The surface this binder covers combines a largely nonpolar stretch of helix, a neighbouring loop, strands bearing an exposed aspartate, and a helix near the end of the chain. It belongs to a PAS domain-containing protein from the PVC group. The binder, an 84-residue miniprotein, meets it mainly with its first and third helices.

Target sequence: MKKNYSFQDAKAIILTLCDAAKAGQYDSRESFMAMVQKNPFIAVQGYNAYGKVFFWNQASVELYGYREDEAVNKDLFDLVIPEEMRKFARDATLMARKTLKMPEPSPCDLTHHEGHFITVFTGHLVFKWDDSSVPEFYCLDLPLITEQDELEKATSL

Starting binder sequence: LSRKELQKGRNNRFLMFFGGMIAWFKAIAPDIKDEKIKAEYKKLLSELMESHRLALKEKIPFKQFYKDFEFYFDKLVKLVLEHV

Predicted complex (target, then binder):
Amino acid sequence: MKKNYSFQDAKAIILTLCDAAKAGQYDSRESFMAMVQKNPFIAVQGYNAYGKVFFWNQASVELYGYREDEAVNKDLFDLVIPEEMRKFARDATLMARKTLKMPEPSPCDLTHHEGHFITVFTGHLVFKWDDSSVPEFYCLDLPLITEQDELEKATSL
Amino acid sequence: LSRKELQKGRNNRFLMFFGGMIAWFKAIAPDIKDEKIKAEYKKLLSELMESHRLALKEKIPFKQFYKDFEFYFDKLVKLVLEHV
């Protein structure tokens, strides 16, 4: 059963994890993935600078509706980014490859496999694990309770 | 909720998302070493920040802010890619 979070709870969780990463808590992919495994309710996607997905956890399957084999090796931006935002997301990722800095966490509306919008609180990380590696990018998402969700819950009595 | 009220909620979430991107552009400014280019970057960013502020206060429509964001985003990205 899918759980949605209040804005304050999702913000607290995602900011805590992203701030820890920016402070250097994870010095290897293995240490970062250990954190991801300890927090299985967070939807996490790993992708390269060109949007190719290399990691898609079970929470991402449940949130976006794509199985792992439908997402891995596909273009993240085509899968979950609304069409009108794709250019911004692609350019932002290419810029982040150069700066090794990501946008601040925020709420946003993304797309489900079936084509409807999903409202999430999303955080963004970039890691260059060593001098010889290419940067790896990660989204950390929690689904948000929306006004429509609250209205639908209130009218179901 | 009416269709207008649902769209307003969606627009507000986009405005928060764009606020995060603006903060990101602010954090990048120190990476630009050429002082003339950094000044140009900061000027463009300040103009984008003003448009965002007006949109948050509903002084301009979201559609107008979206056009402003497209314009400034392309210019800011170009400066970073060429000078960082």

All structures and binding outcomes here are computational predictions, and none has been measured. Each design is made from the parent, meaning the best design so far.

## Design 1: L6Q

What happens when L6Q puts a polar side chain early in the binder's first helix? The mutation is predicted to be harmless, and the parent stays. Leucine rests against target Q148, whereas glutamine only grazes it, suggesting that this contact contributes little.

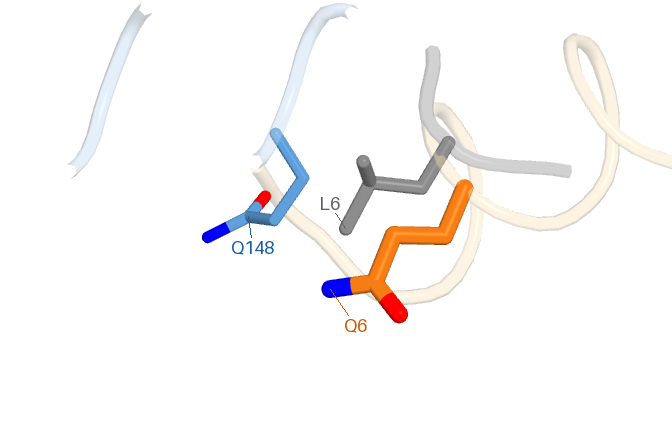
L6Q beside target Q148, with the old side chain in gray, the new one in orange and the target in blue. Here and below, any dashes link polar atoms that lie close in one sampled model; the text follows the consensus of the predictions, so the two can differ.

## Design 2: F17E

How does the first helix take F17E, which trades a ring for an acid? This design scores above the parent and replaces it. Glutamate keeps the contact with target M85 and also reaches C108, while binder M21 settles against target F88 and P103. A slimmer, flexible side chain may let the helix sit more snugly.

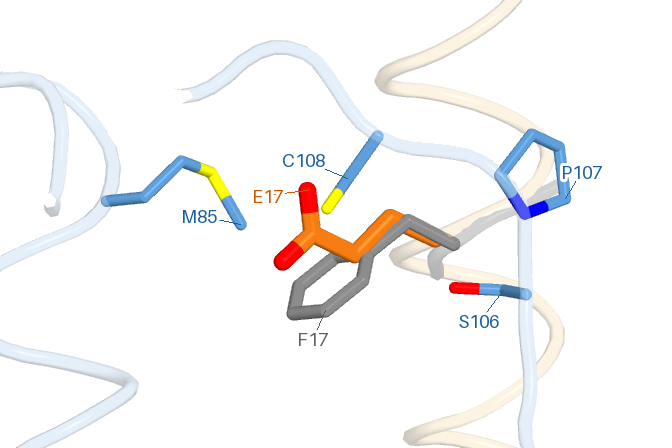
F17E among target M85, S106, P107 and C108.

## Design 3: E17W and F73V

What if E17W enlarges that position while F73V shrinks one in the third helix? The pair underperforms in silico and is dropped. Tryptophan adds a contact with target F88, but valine no longer reaches target D91, and binder F18 loses target M85. Either crowding at 17 or thinner packing at 73 could be responsible.

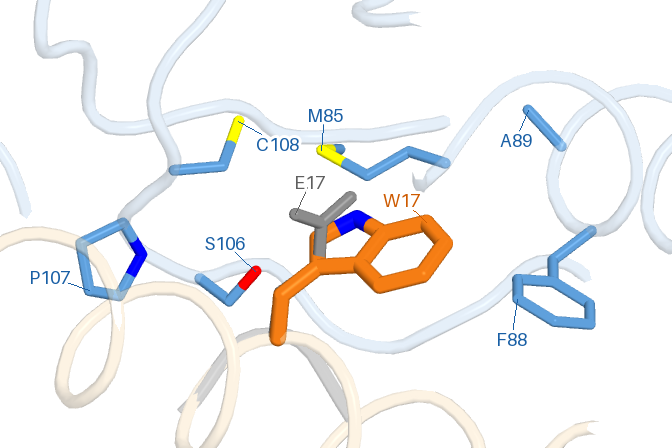
E17W with target M85, F88, A89 and S106 to C108.

## Design 4: F14M

Does F14M, one turn before position 17, change the ranking? It gives a better predicted binder, which becomes the parent. Methionine touches target E84 and M85 just as phenylalanine does, and binder L1 gains a backbone hydrogen bond to target Q148. The flexible chain may fit more comfortably, though the local contacts do not explain the gain.

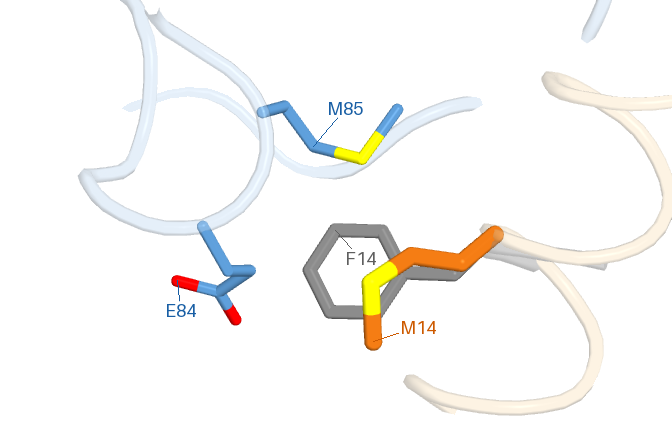
F14M next to target E84 and M85.

## Design 5: M16Q

Can a polar residue of similar length serve in the first helix, as in M16Q? The design ranks about level with the parent and is not kept. Glutamine holds on to target P107 but gives up F7, so that second contact appears dispensable.

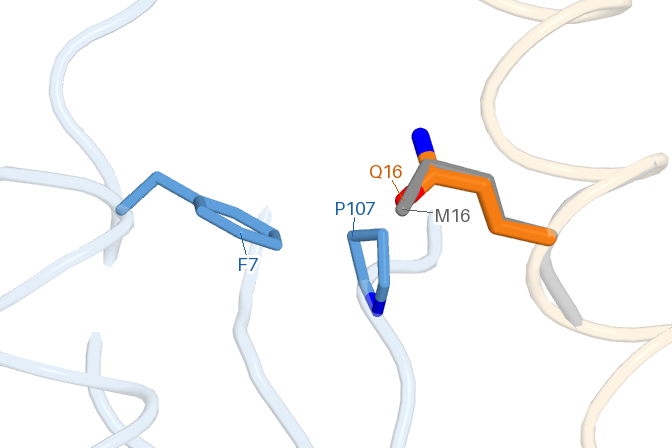
M16Q near target F7 and P107.

## Design 6: G20Y and F69M

What comes of adding a ring to the first helix with G20Y and removing one from the third with F69M? Together they are predicted to be harmless, leaving the parent in place. Tyrosine lies against target S106 and P107, but glycine's backbone hydrogen bond with target E104 disappears. Methionine preserves the contact with target F88. Gains and losses may cancel.

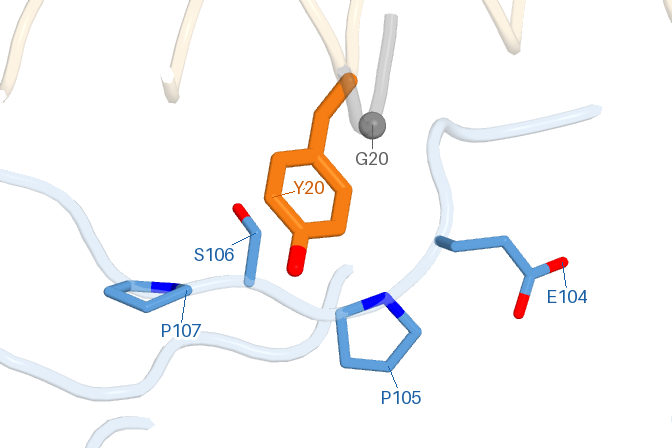
G20Y alongside target E104, P105, S106 and P107.

## Design 7: M16L

How does a branched, nonpolar side chain fare with M16L? It scores about the same as the parent, so methionine remains. Like glutamine, leucine touches target P107 and misses F7. Position 16 seems to accept varied chemistry.

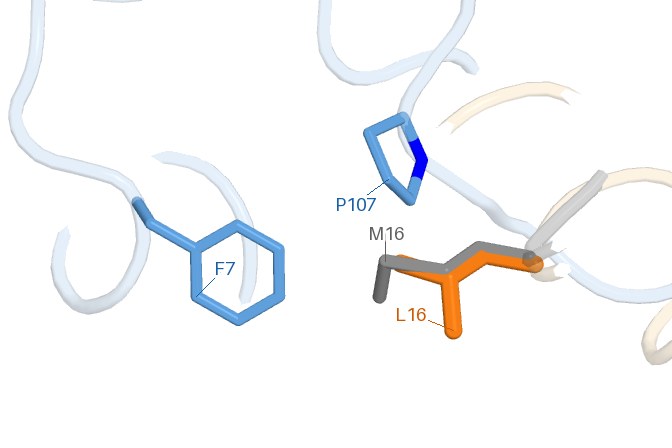
M16L with target F7 and P107.

## Design 8: F18G

What follows when F18G removes a side chain from the first helix? The design ranks lower and is set aside. Phenylalanine nestles against target M85 and F88, while glycine makes no lasting contact, and binder M14 and E17 lose M85 too. The ring probably anchors this nonpolar cluster, and glycine may also loosen the helix.

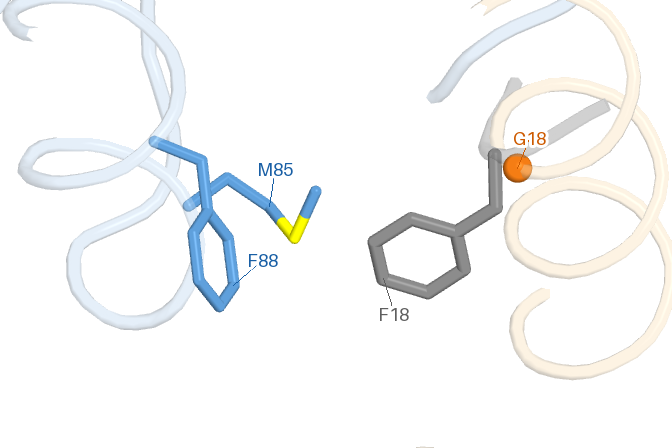
F18G facing target M85 and F88.

## Design 9: D31Y

Does it matter if D31Y removes a charge late in the first helix? Predicted binding hardly moves, and the parent stays. The salt bridge with target K101 gives way to tyrosine leaning on the same lysine, while binder A27 and I28 lose their contacts with target K101 and T99. Packing along the lysine's carbon chain may compensate.

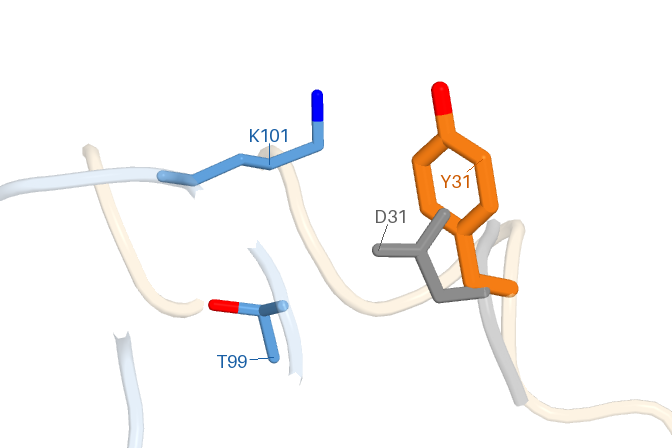
D31Y near target T99 and K101.

## Design 10: E70F

What does E70F do by placing a nonpolar ring on the third helix? It is predicted to be harmful and is not carried forward. Phenylalanine keeps glutamate's contact with target F88 and adds M85, but binder R10 and R13 lose packing against target F117 and D109, respectively. The ring may shift the binder at the expense of the strand contacts.

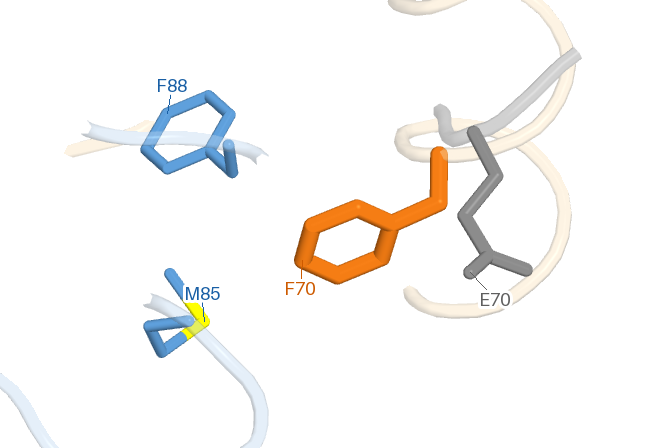
E70F beside target M85 and F88.

## Design 11: L1I

Is the binder's opening loop sensitive to L1I? The design performs much like the parent in silico, so leucine stays. Isoleucine rests against target E147, Q148 and L151, where leucine touches E147 and makes a backbone hydrogen bond to Q148. Broader packing may offset the lost bond.

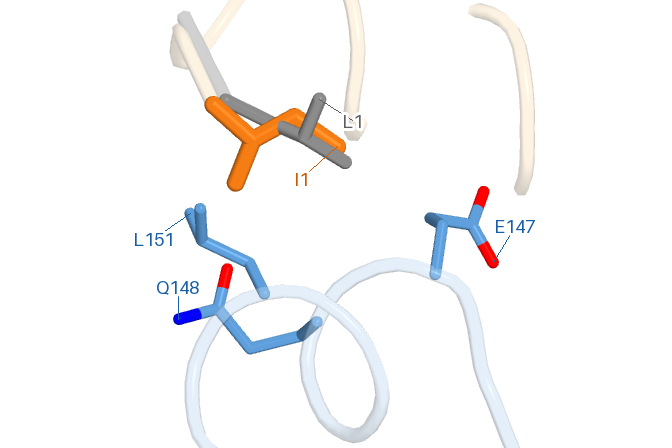
L1I with target E147, Q148 and L151.

## Design 12: I28T

What about I28T, a smaller and more polar residue late in the first helix? This mutation is predicted to be neutral and is not retained. Threonine touches target M95 in place of T99, which suggests that isoleucine's particular contact is not essential.

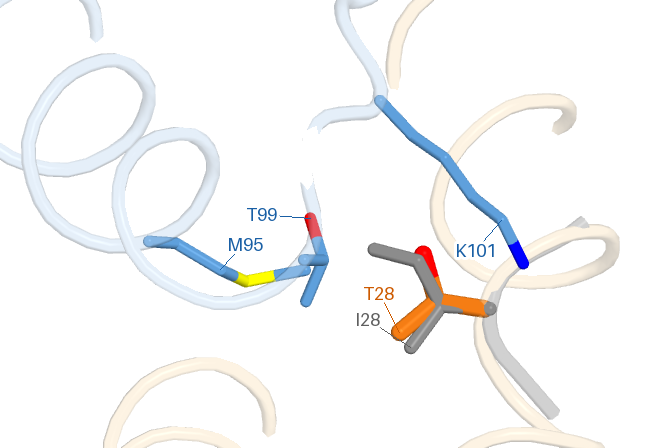
I28T among target M95, T99 and K101.

## Design 13: R10D and V80M

How do a charge reversal in the first helix, R10D, and a longer side chain in the third, V80M, fare together? They score far below the parent and are discarded. Arginine forms salt bridges with target E84 and D109 and lies against F117. Aspartate loses all of this and puts a negative charge near D109. Methionine keeps target M95 and adds T99, so the reversal is the likelier cause, although it is not tested alone.

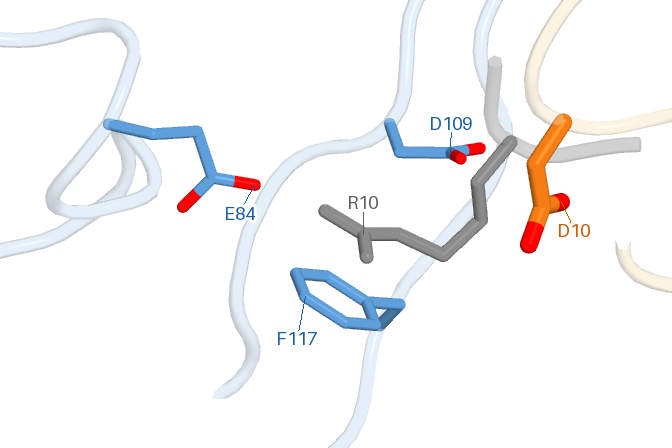
R10D with target E84, D109 and F117.

## Design 14: E70Y

Where does E70Y rank, with a hydroxyl on its ring? It comes out about even with the parent, which stays. Tyrosine keeps target F88 and adds K87, whereas phenylalanine reaches M85. Its polar tip may steer the ring toward the lysine, so ring size alone seems not to explain the E70F result.

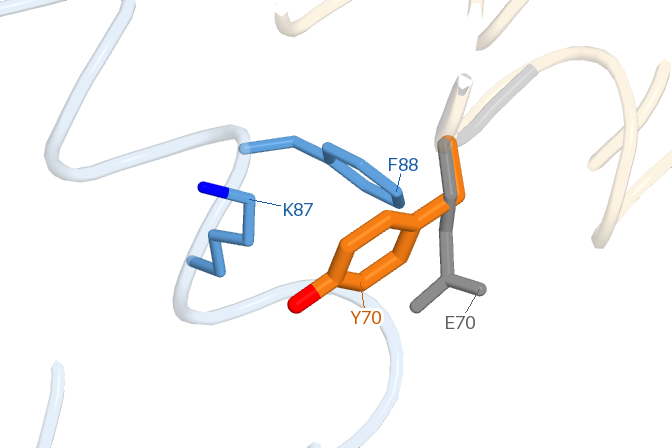
E70Y next to target K87 and F88.

## Design 15: W24N and V77N

What happens when W24N and V77N put asparagine into the first and third helices? The pair outperforms the parent in silico and is kept. N24 still touches target K101, M102 and P103, but lacks tryptophan's contacts with A92 and M95 and its hydrogen bond to the K101 backbone. N77 only brushes target D91 and M95, where valine sits against M95. Binder L1 and V84 gain packing with target Q148 and K98, respectively. These contacts do not clearly explain the gain, and neither mutation can be credited alone.

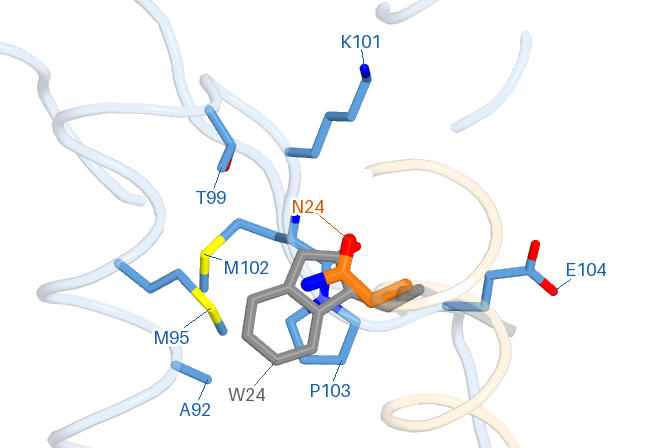
W24N with target A92, M95, T99 and K101 to E104.

Design 15 is the best overall. It carries F14M, F17E, W24N and V77N and is a far better predicted binder than the start.

Final binder sequence: LSRKELQKGRNNRMLMEFGGMIANFKAIAPDIKDEKIKAEYKKLLSELMESHRLALKEKIPFKQFYKDFEFYFDKLNKLVLEHV

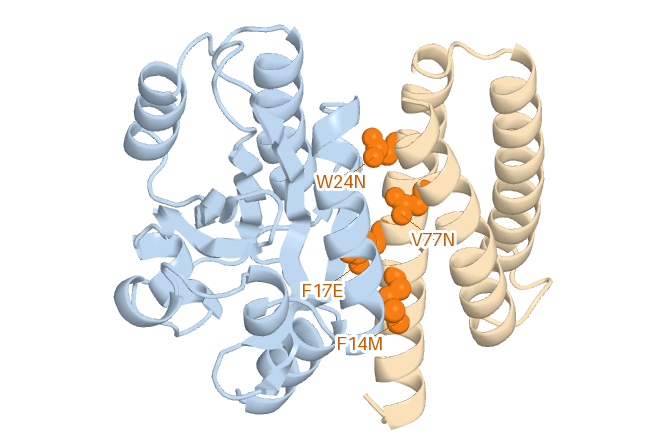
The final complex, with the target in pale blue, the binder in pale orange and the side chains that differ from the start as orange spheres.

Against this target, the predictions favor positive charge facing D109, supplied by binder R10 and R13. They also favor nonpolar cover for target M85 and F88, with a ring at binder position 18 and support from M21, F69 and F73. Beside that cluster, methionine at 14 and glutamate at 17 rank higher than phenylalanine. Near the target's loop and M95, paired asparagines at binder positions 24 and 77 score above tryptophan and valine.

Binder positions 1, 6, 16, 28 and 31 tolerate the substitutions tried, and position 70 accepts glutamate or tyrosine. The predictions disfavor glycine at 18, phenylalanine at 70, tryptophan at 17 together with valine at 73, and above all aspartate at 10 together with methionine at 80, probably because it sets an acid against an acidic patch.